CARDB domain-containing protein: questions on a minibinder

The target is a CARDB domain-containing protein from Bacteria.

Target sequence: MASGILGQSAPSASSNTTVYTVPSSILAVVNVMVINRSGSNPVNVRIALSGSSSPSTTEWIEYDVTVPPKGVVERTGMALQAGKRVVVYMSTGDTSVTVTGLEQSA

Starting binder, 63 residues: SIRELFLELQRYMAEVNRNRPPGRQTIFRFDPDLSEEEQEKAFELMAKQYPDDIRDFEEYRNR

Predicted structure:
Amino acid sequence: MASGILGQSAPSASSNTTVYTVPSSILAVVNVMVINRSGSNPVNVRIALSGSSSPSTTEWIEYDVTVPPKGVVERTGMALQAGKRVVVYMSTGDTSVTVTGLEQSA
Amino acid sequence: SIRELFLELQRYMAEVNRNRPPGRQTIFRFDPDLSEEEQEKAFELMAKQYPDDIRDFEEYRNR
Repeated sequence: MASGILGQSAPSASSNTTVYTVPSSILAVVNVMVINRSGSNPVNVRIALSGSSSPSTTEWIEYDVTVPPKGVVERTGMALQAGKRVVVYMSTGDTSVTVTGLEQSA
Repeated sequence: SIRELFLELQRYMAEVNRNRPPGRQTIFRFDPDLSEEEQEKAFELMAKQYPDDIRDFEEYRNR
């Protein structure tokens, strides 16, 4: 059982990035934190919980939520089965994404 | 049932989140593909990670 940081990324702008994939035979409850490092530019953030690196429309749990300069968005308490991914998309390249959580054998 | 428990939790957290900044909200969601057993394990993991939120929720339920 792992706990703490499960994945981190500084995603490129305008592309999907998988930050964390739940390992086989693992159930995870995860938190996603996105911070905007820019002092002047807002960012539009998308977050999906998906079995694919290219999430379908229904898999996005945030779609273009605006994070102001130096701002943060956090979504917590998401239970994922093995093989599911945290996939993000950012409108700028000035963000850092951290996935934390707990993993348990399932 | 655990499904009913999660529906109550989601409603409770929506009310709590109304008083939080939009970017700092706690959302308790299940992957819809979880079995009932996996949902029970997920709730246990959530209680380990968010003991204050779950405690407050349980107090809310028992008022």

Every verdict on binding here is read from predicted structures; nobody has measured any of it.

1. Briefly: I27->Y, D33->T, E38->V and L45->Y together, and predicted binding? The first two sites lie in a loop of the binder, the last two in its second helix. The reference here is the starting design, and the model can't settle how it sits on the target, so we can't say what the old residues touch. The predicted answer: they impair it. The mutant has no settled pose either, so contacts can't explain the drop. The reference stays.

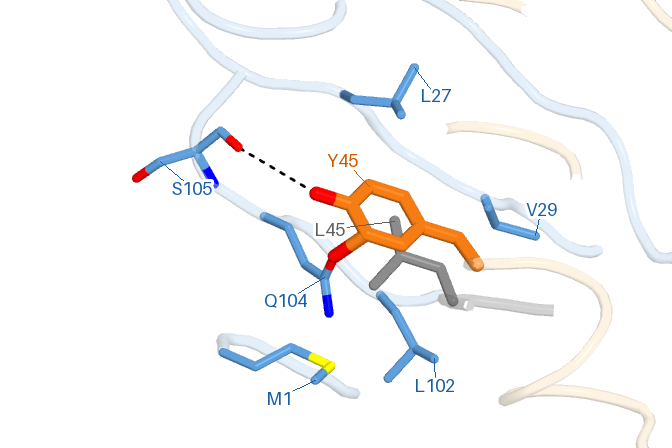
Close-up of L45->Y, with the old side chain gray, the new one orange and target residues M1, L27, V29, L102, Q104 and S105 blue. Each close-up shows one of several predicted models, with close polar atoms joined by dashes; only those that persist from model to model count as bonds in the text.

2. Should P22->R, F28->W, R29->N and L45->V be avoided as a set? Three fall in the loops around the binder's strand and the fourth in helix 2, and their old contacts are unknown. Yes, by prediction: binding drops. No reliable contacts appear, so we can't tell whether the lost charge at R29, the smaller side chain at L45 or something else is to blame. The reference is unchanged.

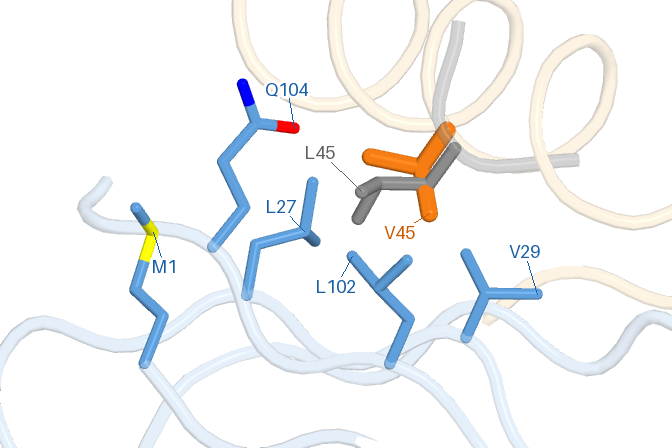
Close-up of L45->V, with target residues M1, L27, V29, L102 and Q104.

3. Would you be so kind as to tell me whether the mutant with R24->Q, Q25->M, L34->F and L45->F is predicted to bind more tightly or more loosely than the reference? R24 and Q25 sit in the binder's strand, L34 in a loop and L45 in helix 2, all without dependable contacts. More loosely, the model expects. The new side chains have no trustworthy placement, and four replacements at once hide which one matters. We keep the starting design.

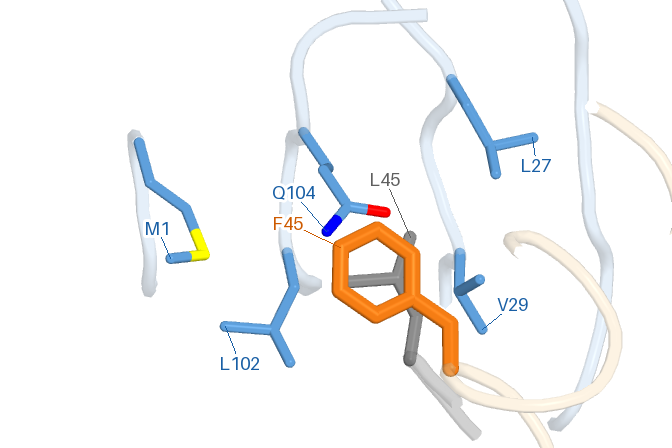
Close-up of L45->F, with target residues M1, L27, V29, L102 and Q104.

4. Is the predicted effect of D31->S on affinity positive, negative or null? This loop residue changes alone, from a negative side chain to a small, uncharged one, and its old contacts can't be read. Null, as predicted. S31 makes only slight contact with the target's A79, Q81 and K84. Serine has no charge to offer the positive K84, but with the reference's pose unsettled we can't say what was given up. The replacement isn't carried forward.

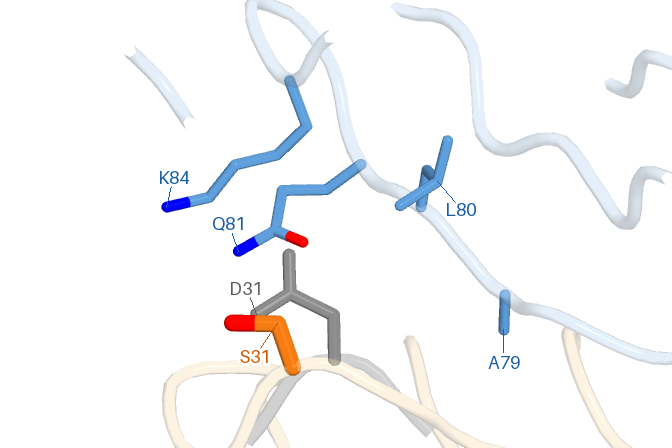
Close-up of D31->S, with target residues A79, L80, Q81 and K84.

5. How would E38->Q, Q49->M, Y50->N and Y60->W change the predicted interaction with the target? The first two sites are in helix 2, Y50 is in the loop after it, and Y60 is in helix 3; none has a known partner. They likely wouldn't change it, the prediction says. Still, M49 now lies against the target's V29, V30, N31, G101 and L102, probably because its nonpolar side chain suits the valines and leucine. Q38 just grazes L27 and Q81, N50 just grazes N31, and W60 finds nothing lasting. The reference stays.

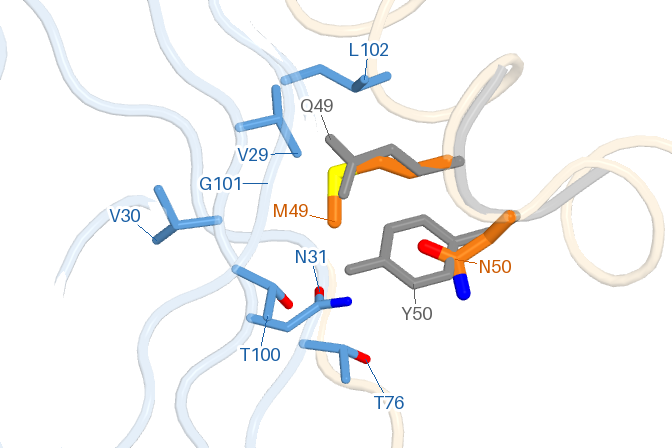
Close-up of Q49->M and Y50->N, with target residues V29, V30, N31, T76, T100, G101 and L102.

6. Briefly: G23->N, F28->W, F30->V and L34->I, and predicted binding? All four are loop residues, and none has a contact we can trust in the reference. No effect, by prediction. The mutant's pose is just as uncertain, so nothing shows whether its gains and losses cancel or the replacements simply don't matter. Nothing is carried forward.

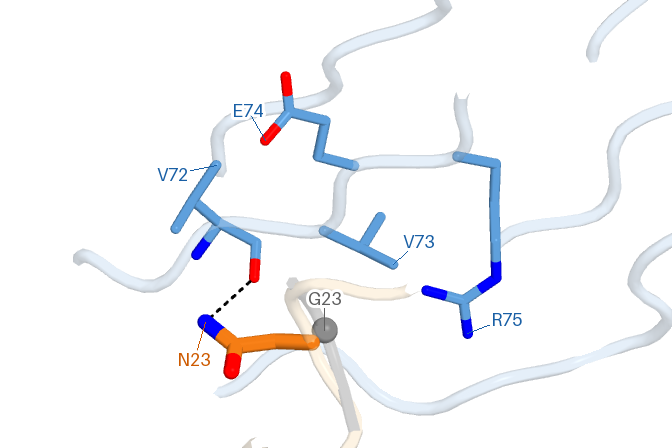
Close-up of G23->N, with target residues V72, V73, E74 and R75.

7. Should R29->V be avoided? Here one loop residue changes alone, from a long, positive side chain to a short, nonpolar one, and the old contacts remain unreadable. Not necessarily; it's predicted to be neutral. V29 of the binder has no settled contacts either. At least in this uncertain setting, the positive charge at position 29 doesn't seem essential. The starting design remains the reference.

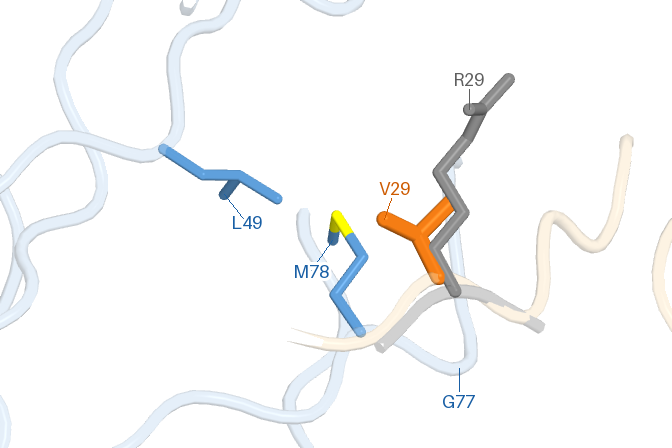
Close-up of R29->V, with target residues L49, G77 and M78.

8. Would you kindly say whether R24->Q, E38->P, A42->R and Y50->V are predicted to make the binder hold more tightly or more loosely than the reference does? R24 is in the strand, E38 and A42 are in helix 2, and Y50 is in the following loop, with no known contacts to lose. More loosely, unfortunately, in the model's view. Proline tends to disrupt helices, so E38->P may contribute, but the other three replacements are just as open to suspicion. The reference stands.

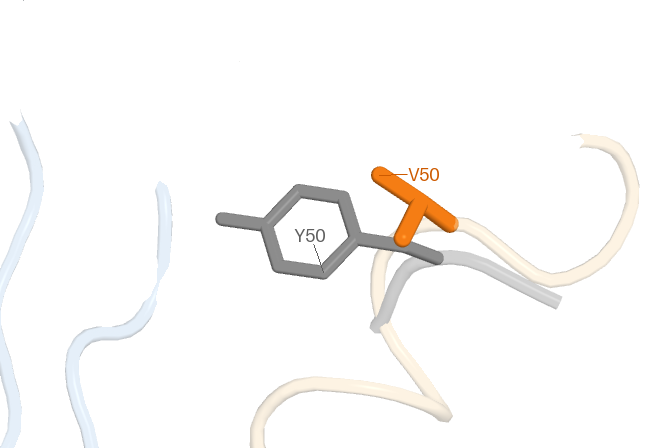
Close-up of Y50->V, with the old binder laid onto the new pose and no target residue near enough to draw.

9. Is the predicted effect of R29->K with Y60->R positive, negative or null? The first, in the loop, trades one positive side chain for another; the second, in helix 3, trades an aromatic ring for a positive charge. Neither old residue has a dependable contact. Null, by prediction. The new residues have no clear placement, though keeping the charge at position 29 makes that replacement a mild one. Neither is kept.

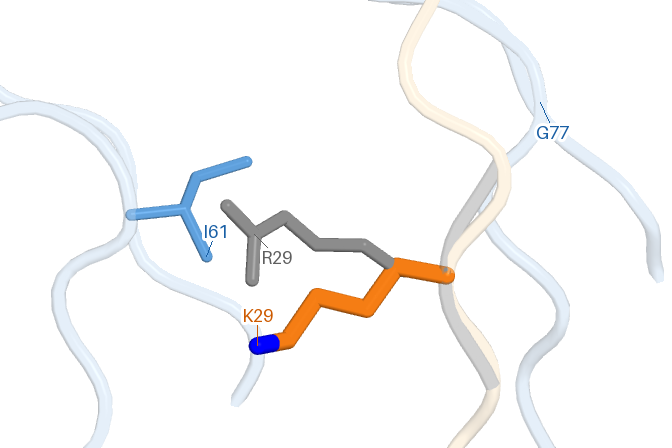
Close-up of R29->K, with target residues I61 and G77.

10. How would F28->W, R29->M, A42->N and L45->I change the predicted interaction? Two sites are in the loop and two in helix 2, and the reference offers no reliable contacts for them. They would weaken it, the model predicts. Asparagine is less at home in a helix than alanine, which may count against A42->N, but nothing here isolates it. The starting design is still the reference.

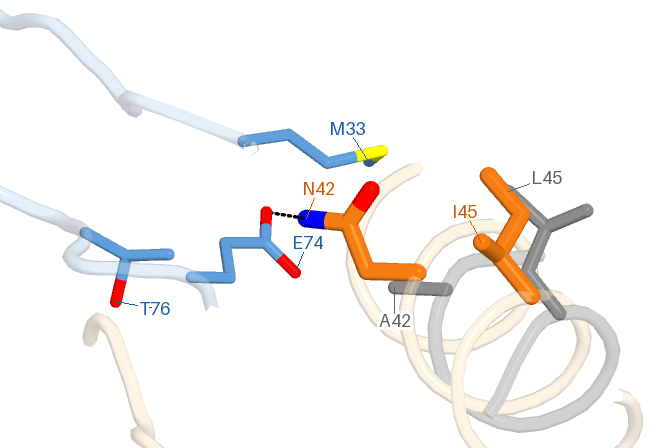
Close-up of L45->I and A42->N, with the old binder laid onto the new pose and target residues M33, E74 and T76.

11. Briefly: R29->K, L45->M, Q49->M and Y50->F, and predicted binding? The loop residue R29, helix residues L45 and Q49, and Y50 just beyond them all start without known contacts. Predicted: improves it. Now a pattern of contacts emerges. M45 lies against the target's L27, A28, V29, L102, E103 and Q104, and M49 against V29, G101 and L102. F50 meets T76 and G77. K29 rests against I61, while its backbone hydrogen-bonds to the backbone of G77 and A79. The two methionines probably suit the nonpolar side chains there, but the four replacements share the credit. All four are carried forward in the new reference.

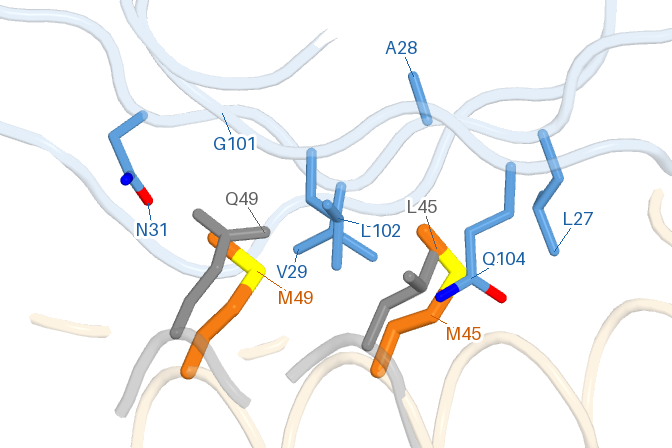
Close-up of L45->M and Q49->M, with target residues L27, A28, V29, N31, G101, L102 and Q104.

12. Should D31->W and M45->K be avoided together? In the reference, D31 pairs backbone to backbone with the target's A79, touches L80, Q81 and K84, and forms a salt bridge with K84. M45 covers L27, A28, V29, L102, E103 and Q104. Yes: predicted binding drops by a large margin, and the settled pose disappears. Tryptophan can't replace the salt bridge, and lysine probably brings an unwelcome charge to a largely nonpolar patch. We can't divide the blame. The reference holds.

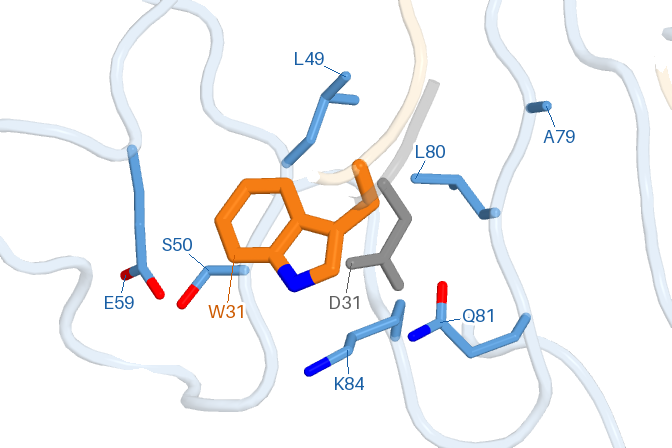
Close-up of D31->W, with target residues L49, S50, E59, A79, L80, Q81 and K84.

13. Would you tell me whether Q25->L alone is predicted to give tighter or looser binding than the reference? In the binder's strand, Q25 pairs through its backbone with the backbone of the target's E74 and T76, and it lies against R75. Tighter, by prediction. Yet L25 keeps exactly those contacts, so they don't explain the gain. Elsewhere, R24 now rests against E74, the backbone of D33 hydrogen-bonds to Q81, and so does the side chain of E38; K41 loses its contact with L27. These shifts may help. L25 joins the new reference.

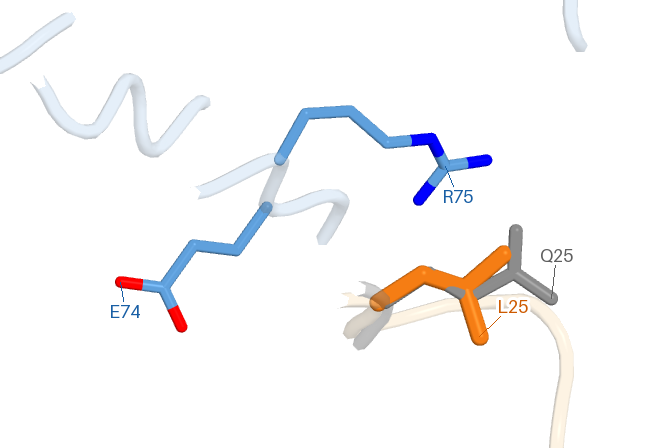
Close-up of Q25->L, with target residues E74 and R75.

14. Is the predicted effect of V16->A, N17->D, T26->A and E38->Q positive, negative or null? V16 and N17, in helix 1, have no lasting contact with the target. T26, in the strand, hydrogen-bonds to T76; E38, in helix 2, touches L27 and hydrogen-bonds to Q81. Negative, and strongly so, in the prediction. A16 and D17 still meet nothing lasting, A26 only brushes T76, and Q38 only brushes L27 and Q81. Elsewhere, P22 loses its backbone bond to R75, K29 its contact with I61, and D33 its backbone bond to Q81. Alanine's side chain can't hydrogen-bond, which probably hurts at position 26, though four changes are mixed here. None is kept.

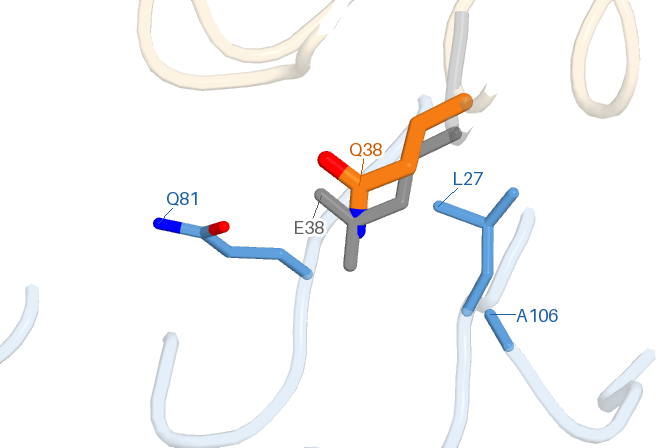
Close-up of E38->Q, with target residues L27, Q81 and A106.

15. How would T26->I, on its own, change the predicted interaction? The reference's T26 hydrogen-bonds to the target's T76. It would weaken it, according to the model. I26 makes only a light touch on T76, and E38 loses its hydrogen bond to Q81, while K41 regains contact with L27. Isoleucine is bulkier than threonine but has no polar group in its side chain, so the lost hydrogen bond is the likely cost. T26 stays.

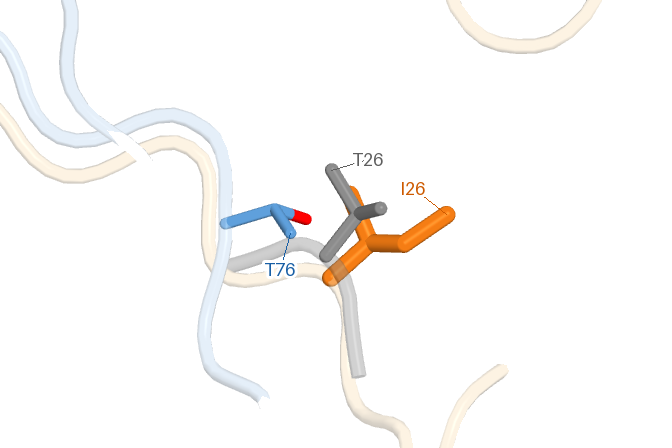
Close-up of T26->I, with target residue T76.

16. Briefly: E36->D with Q39->L, and predicted binding? Both sites are in helix 2, and neither old residue has a lasting contact with the target. Improves it, by prediction. D36 and L39 don't reach the target either. Elsewhere, L34 gains contact with A79, while E38 gives up both its contact with L27 and its hydrogen bond to Q81. That balance doesn't explain the gain, and the pair can't be separated. Both replacements are carried forward.

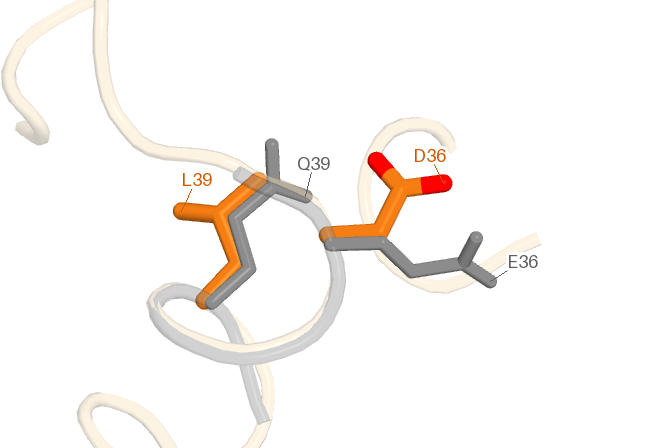
Close-up of E36->D and Q39->L, with no target residue near enough to draw.

This last mutant is the overall best, predicted to bind far better than the starting design. It carries K29, M45, M49, F50, L25, D36 and L39.

Final binder: SIRELFLELQRYMAEVNRNRPPGRLTIFKFDPDLSDEELEKAFEMMAKMFPDDIRDFEEYRNR

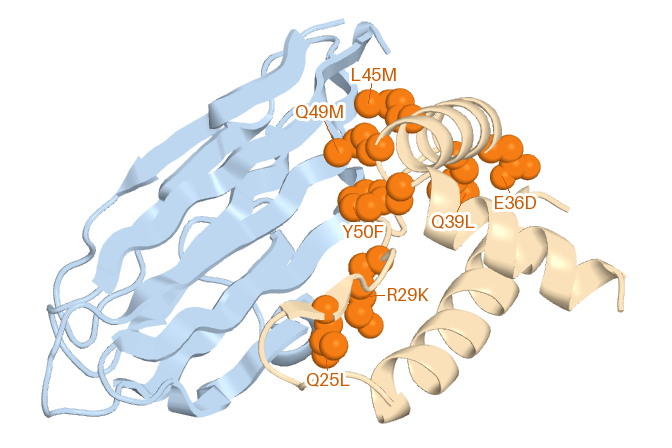
The whole final complex, with the target pale blue, the binder pale orange and the side chains that differ from the start as orange spheres.

So what does this target want from a binder? The predictions favor a stretch, from G23 to D31, that pairs through its backbone with the target's E74 to A79. Along it, position 26 needs a side chain that can hydrogen-bond to T76: isoleucine alone is predicted to cost binding, and alanine appears in a much weaker mutant. Position 25 favors leucine over glutamine, though the contacts don't say why. R24 forms a salt bridge with E74, and both mutants with glutamine there rank lower, always alongside other changes.

Near the target's K84, negative side chains fit well, and D31 and D33 both form salt bridges with it. The evidence for D31 is mixed, since serine came out neutral against a reference with no settled pose.

Facing the target's L27, V29 and L102, the predictions favor nonpolar side chains: M45, M46 and M49, with F50 beside them on T76 and G77. Methionine at 45 arrives in a favorable group, whereas tyrosine, valine, phenylalanine, isoleucine and lysine there all appear in weaker mutants, never alone. Lysine is the one to avoid most, given the nonpolar surroundings. M49 and K29 each also appear in a neutral mutant, so neither looks sufficient by itself. Finally, D36 and L39 are a reminder that residues with no target contact may still matter, even when the contacts don't show how.